A phenylalanine on a β-strand of the KH-like domain of the Streptococcus pneumoniae GTPase Der offered an aromatic surface to a 74-residue helical minibinder. The site also took in a neighboring helix and nearby loops. All structures and effects on binding described here were computed predictions, not measurements.

Target sequence: TRIPSAVLNDVIMDAIAINPTPTDKGKRLKIFYATQVATKPPTFVIFVNEEELMHFSYLRFLENQIRKAFVFEGTPIHLIARKRK

Starting design: SKELIEEFKSKAKEFLEKLPKSRREVADKIIKEVEKLNSAEEIIDYAIKLSMEGEQYLSMKLIVILSRAIEKFN

Structure prediction before any mutation:
Amino acid sequence: TRIPSAVLNDVIMDAIAINPTPTDKGKRLKIFYATQVATKPPTFVIFVNEEELMHFSYLRFLENQIRKAFVFEGTPIHLIARKRK
Amino acid sequence: SKELIEEFKSKAKEFLEKLPKSRREVADKIIKEVEKLNSAEEIIDYAIKLSMEGEQYLSMKLIVILSRAIEKFN
Repeated sequence: TRIPSAVLNDVIMDAIAINPTPTDKGKRLKIFYATQVATKPPTFVIFVNEEELMHFSYLRFLENQIRKAFVFEGTPIHLIARKRK
Repeated sequence: SKELIEEFKSKAKEFLEKLPKSRREVADKIIKEVEKLNSAEEIIDYAIKLSMEGEQYLSMKLIVILSRAIEKFN
């Protein structure tokens, strides 16, 4: 299953509005944009300022928000944080 | 393409003009900066700059608008 880029980024934008990105040691995780890089399983790269700021709990939250946008709950999804230079 | 960039600018300006009066100064600044952008790469770089300056929501909104323009004209 492939998600259009506009829908993917809209879902992420709405997710951040509900649950702001984490702060660690005075640095806030900034999410710049996301793209889908595979479909079996659906795999998404989330480009960020610092990979280490993407805590597992926040990554899981994003995963759940993306899963809600799909018609079928329970689909395995892979999210990968990558630093955008 | 020029059509893609003009669609982005039109939709971005439309969104920014609807922001609350409390955000007017930020919106007007972004409108002026957006008019200077001439490629998807420049738009993405500007959105990243906005995010780093603390405007993550507005940054992501510009990304969404750009993505829609790309889908419409590509």

In the starting model, binder helix 3 lay against that phenylalanine, F32, and reached the target's loop residues K30 and R84. Binder helix 4 followed the helical surface of the target from S5 to I16. Each variant carried one substitution in the binder and was compared with the running best, initially the starting design.

The substitution Q56->H, early in helix 4, was strongly disfavored by the calculation. Glutamine had rested against target I16 and hydrogen-bonded to the backbone of target I31, whereas the histidine variant could not be placed reliably. Histidine can also form hydrogen bonds, but its rigid ring probably could not reproduce the reach and geometry of the amide.

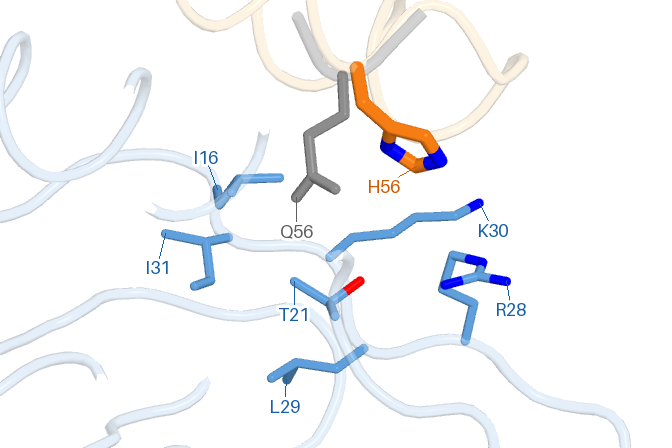
Q56->H near target I16, K30 and I31, with the old side chain in gray, the new one in orange and target residues in blue. Here and below, any dashes link polar atoms that lie close in one sampled model; a bond that most other predictions lack is treated as absent in the text.

The calculation also heavily disfavored G54->P, in the loop between helices 3 and 4. Glycine had only grazed target K30, yet with proline no dependable complex emerged. Proline restricts the backbone, so it may have distorted a turn that positioned both helices.

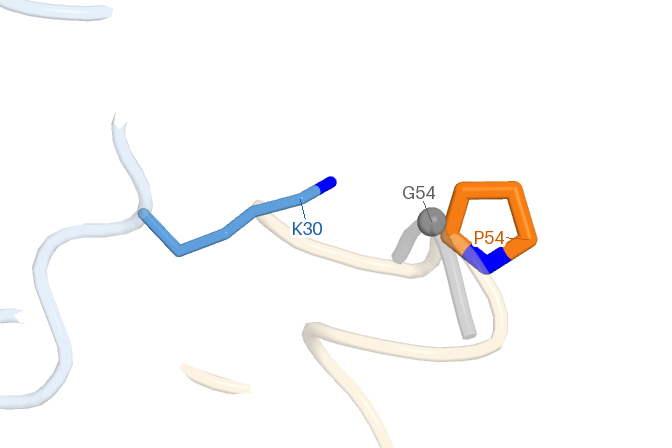
G54->P beside target K30.

In helix 3, I48->Y was disfavored by a wide margin. Isoleucine had lain against target F32 and R84, and the tyrosine variant had no trustworthy binding mode. A long aromatic side chain plausibly exceeded the space available there.

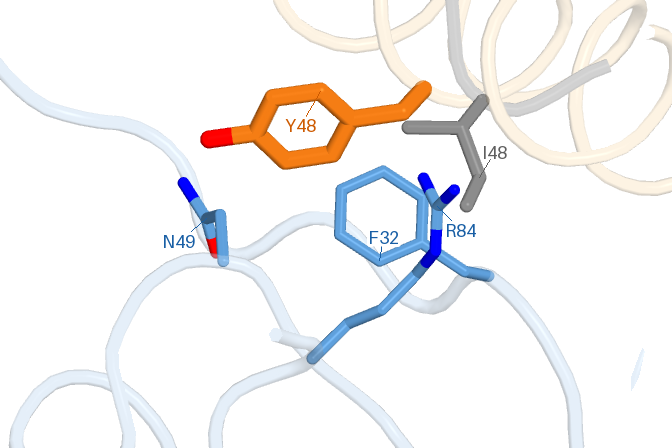
I48->Y with target F32, N49 and R84.

One helical turn earlier, I44->W was sharply disfavored. The isoleucine had made only glancing contact with target Y33 and R84, but tryptophan, instead of extending that contact, left the binder's placement uncertain. The indole may have crowded either the target or the binder's own helices.

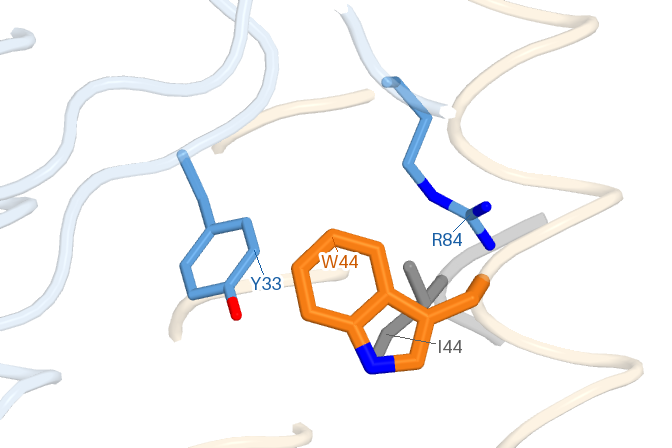
I44->W next to target Y33 and R84.

The calculation was essentially indifferent to R68->Y in helix 4, and the starting design remained the running best. Arginine had brushed target A6 and D10. Tyrosine settled against A6, and binder V64 gained contact with target M13, but this extra packing brought no clear predicted benefit.

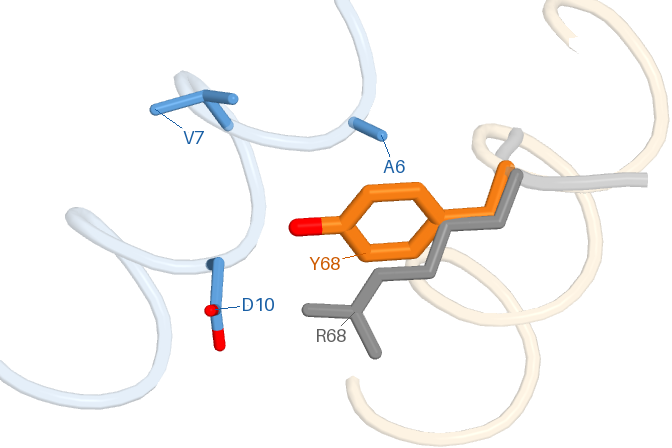
R68->Y with target A6, V7 and D10.

E71->D, near the end of helix 4, was favored by the calculation and became the running best. Glutamate had hydrogen-bonded to the backbone of target S5 and A6. Aspartate, with the same charge but one methylene fewer, only skimmed target P4, S5 and A6, while binder V64 gained contact with target M13. The shorter side chain may have let the helix settle differently, but the contacts did not explain the gain, since the same V64 contact had appeared with R68->Y.

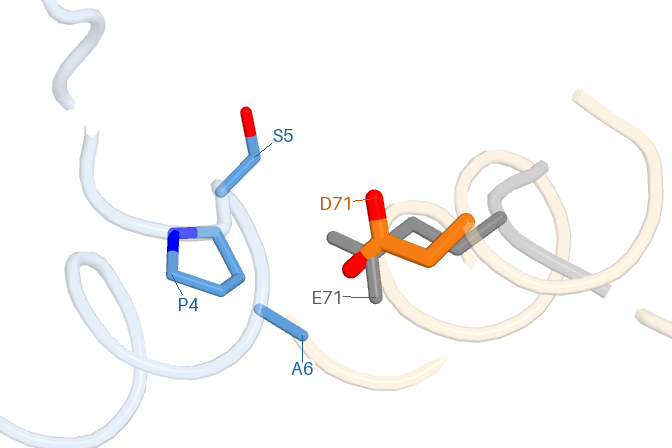
E71->D beside target P4, S5 and A6.

On this new background, S67->A in helix 4 was neither favored nor disfavored, and it was not kept. Alanine sat against target S5 and A6 just as serine had, suggesting that the hydroxyl contributed little at this stage.

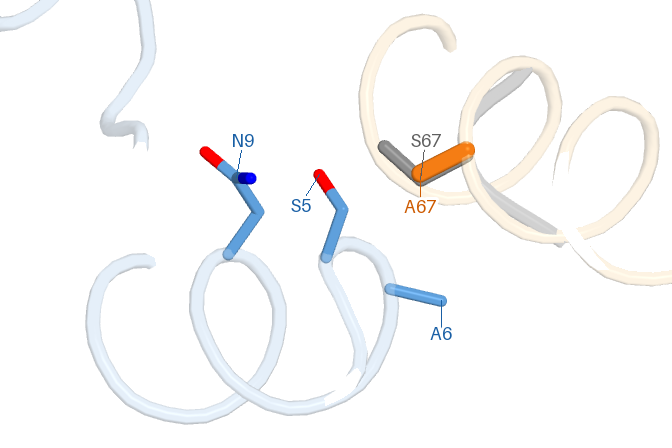
S67->A with target S5, A6 and N9.

The variant I48->W was strongly disfavored. In place of the isoleucine's fit against target F32 and R84, there was no reliably modelled interface. Taken with the tyrosine result, this suggested that position 48 suited a compact aliphatic group, even though it faced an aromatic ring on the target.

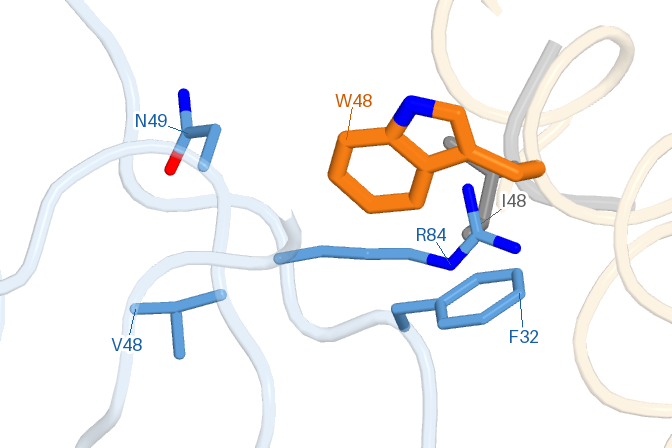
I48->W among target F32, N49 and R84.

Toward the end of helix 3, M52->Q was markedly disfavored by the calculation. Methionine had leaned on target K30 and F32. Glutamine still touched F32 and formed a backbone hydrogen bond with K30, but no longer packed against that lysine. The two side chains are similar in length, so the likely cost was putting a polar amide where a thioether had covered nonpolar surface.

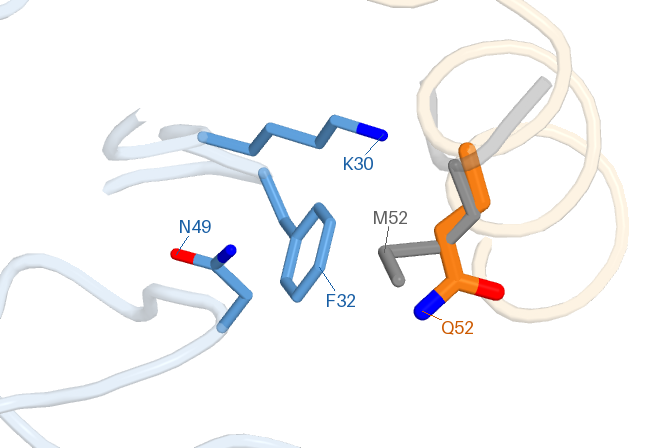
M52->Q with target K30, F32 and N49.

The calculation favored the adjacent substitution S51->A, which joined E71->D in the running best. Alanine preserved both the backbone hydrogen bond to target K30 and the contact with target F32, and binder M60 now also reached target I31. Removing the hydroxyl probably made the position easier to bury against the phenyl ring, and alanine's greater helix propensity may have helped too.

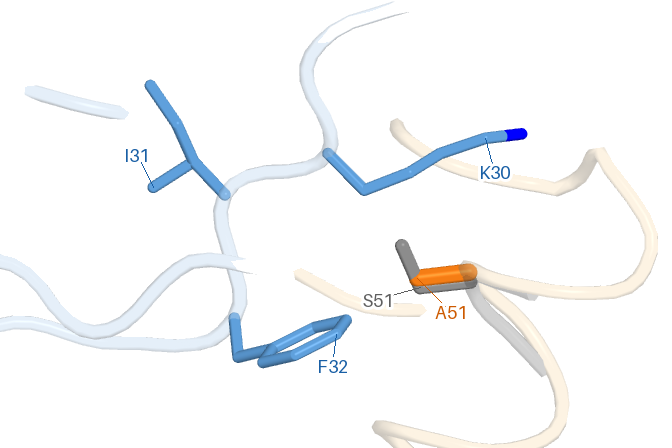
S51->A beside target K30, I31 and F32.

The charge reversal R68->D was heavily disfavored. In the running best, arginine by now formed a salt bridge with target D10 as well as touching target A6. Aspartate kept the A6 contact but lost the bridge, and a new hydrogen bond from binder D71 to the backbone of target S5 did not compensate. Because tyrosine had been tolerated earlier, repulsion from D10 seemed the likeliest cause.

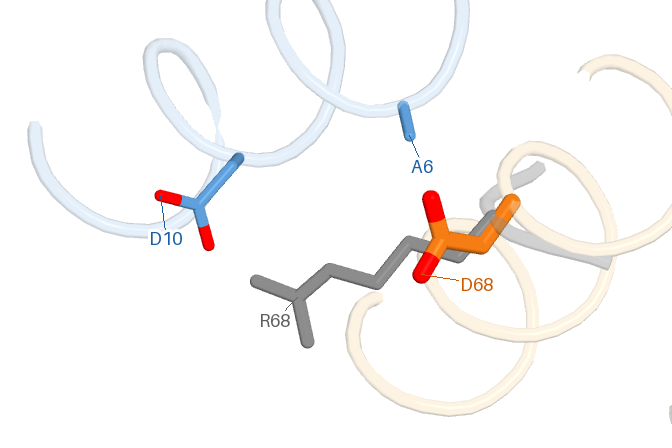
R68->D with target A6 and D10.

V64->I, in the middle of helix 4, was strongly disfavored despite adding only a methylene group. Isoleucine met the same target residues as valine, N9, D10 and M13, but binder M60 lost its contact with target I31. The added bulk may have wedged the facing helices slightly apart.

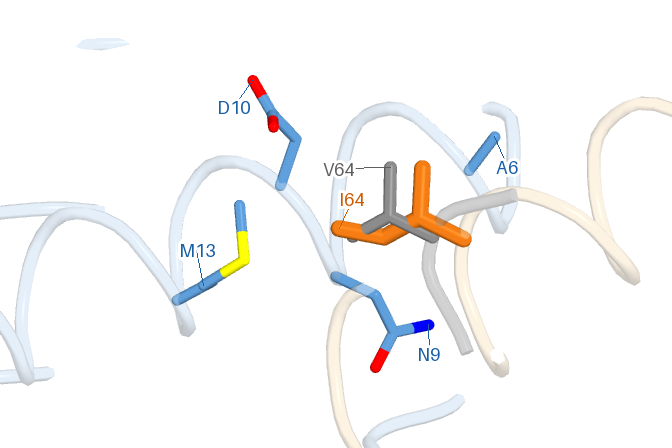
V64->I facing target A6, N9, D10 and M13.

Shortening the same side chain with V64->A was also greatly disfavored by the calculation. Without valine against target N9, D10 and M13, the binder found no well-defined position. Alanine presumably left a gap where isoleucine had been too large, pointing to a narrow size requirement.

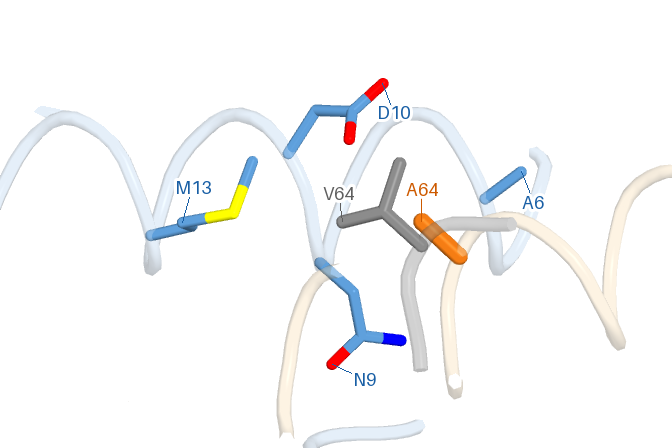
V64->A facing target A6, N9, D10 and M13.

The calculation disfavored Q56->L by a large margin. Glutamine had combined contact with target I16 and a hydrogen bond to the backbone of target I31, and leucine yielded no credible arrangement of the complex. Its hydrocarbon side chain might have suited I16, but it had no means of making that hydrogen bond.

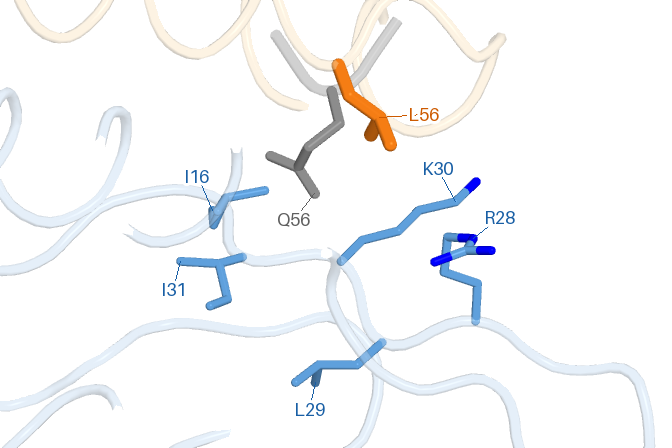
Q56->L near target I16, L29, K30 and I31.

With R68->I the calculation showed no real preference, so arginine stayed. Isoleucine gave up the salt bridge to target D10 and scarcely reached target A6. The bridge therefore appeared dispensable, supporting the inference that aspartate had been penalized mainly for its negative charge.

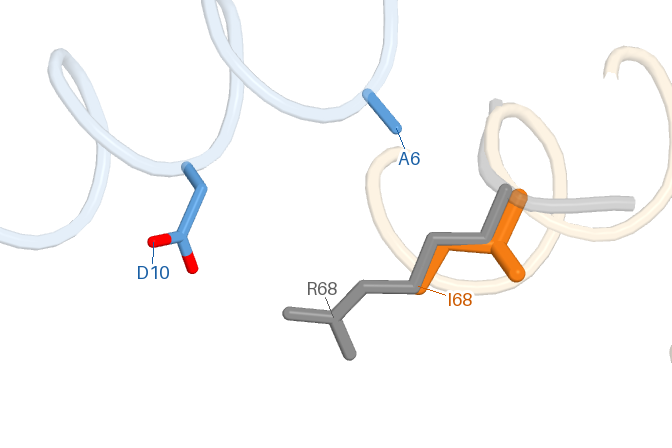
R68->I with target A6 and D10.

S67->L was favored by the calculation and was carried into the running best. Serine had touched target S5 and A6 and, on this background, hydrogen-bonded to S5. Leucine gave up that bond but extended the packing to target N9. Meanwhile, binder M60 lost contact with target I31, and binder I63 with target N9 and Y33. Since alanine had changed little, leucine's larger nonpolar surface probably supplied the gain and outweighed these losses.

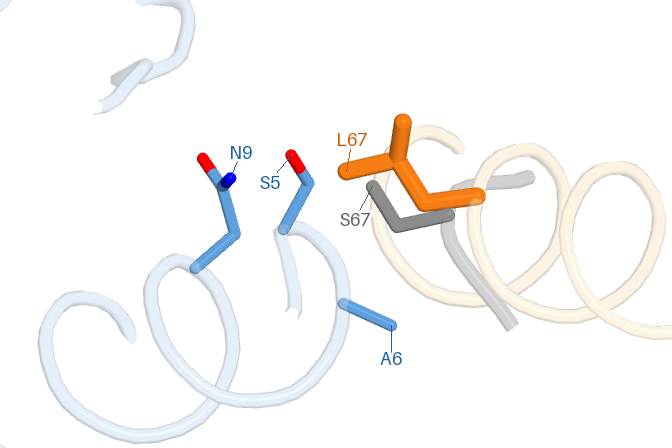
S67->L beside target S5, A6 and N9.

The substitution Q56->M was strongly disfavored. Glutamine had lain against target I16 and I31 while hydrogen-bonding to the I31 backbone. Methionine touched target K30 and I31, with neither the hydrogen bond nor the I16 contact. Binder M52 also parted from target K30, and binder M60 from target N9. A flexible side chain of similar length was thus insufficient, which implicated the amide itself.

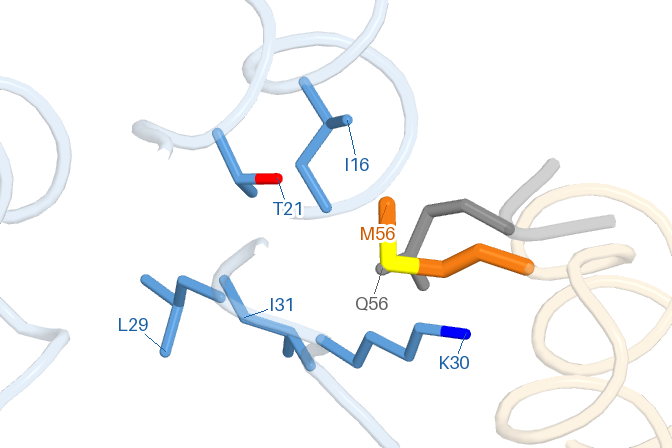
Q56->M near target I16, L29, K30 and I31.

The best design overall combined S51->A, S67->L and E71->D. The calculation favored it greatly over the starting design, and its interface was predicted with confidence.

Final design: SKELIEEFKSKAKEFLEKLPKSRREVADKIIKEVEKLNSAEEIIDYAIKLAMEGEQYLSMKLIVILLRAIDKFN

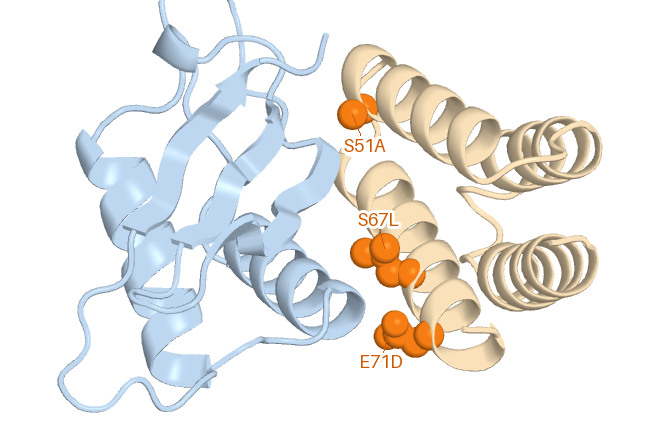
The final complex, with the target in pale blue, the binder in pale orange and the side chains of binder A51, L67 and D71 as orange spheres.

Taken together, the predictions favored a binder that covered target F32 with nonpolar, nonaromatic side chains: isoleucine at 48, alanine at 51 and methionine at 52. Beside this patch they favored glutamine at 56, apparently because its amide could pair with the backbone of target I31. Along the target helix, they preferred valine at 64 to both a larger and a smaller residue, leucine at 67 against target S5, A6 and N9, and aspartate over glutamate at 71. Binder Y57, M60 and K61 around target M13, and the salt bridge from binder D45 to target R84, completed the modelled interface, although these positions were never varied.

The predictions argued against large aromatic residues at binder positions 44 and 48, a polar amide at 52, proline in place of the loop glycine at 54, and histidine, leucine or methionine at 56. Position 68 was more permissive, accepting arginine, tyrosine or isoleucine, but the calculation strongly disfavored an aspartate there, opposite target D10.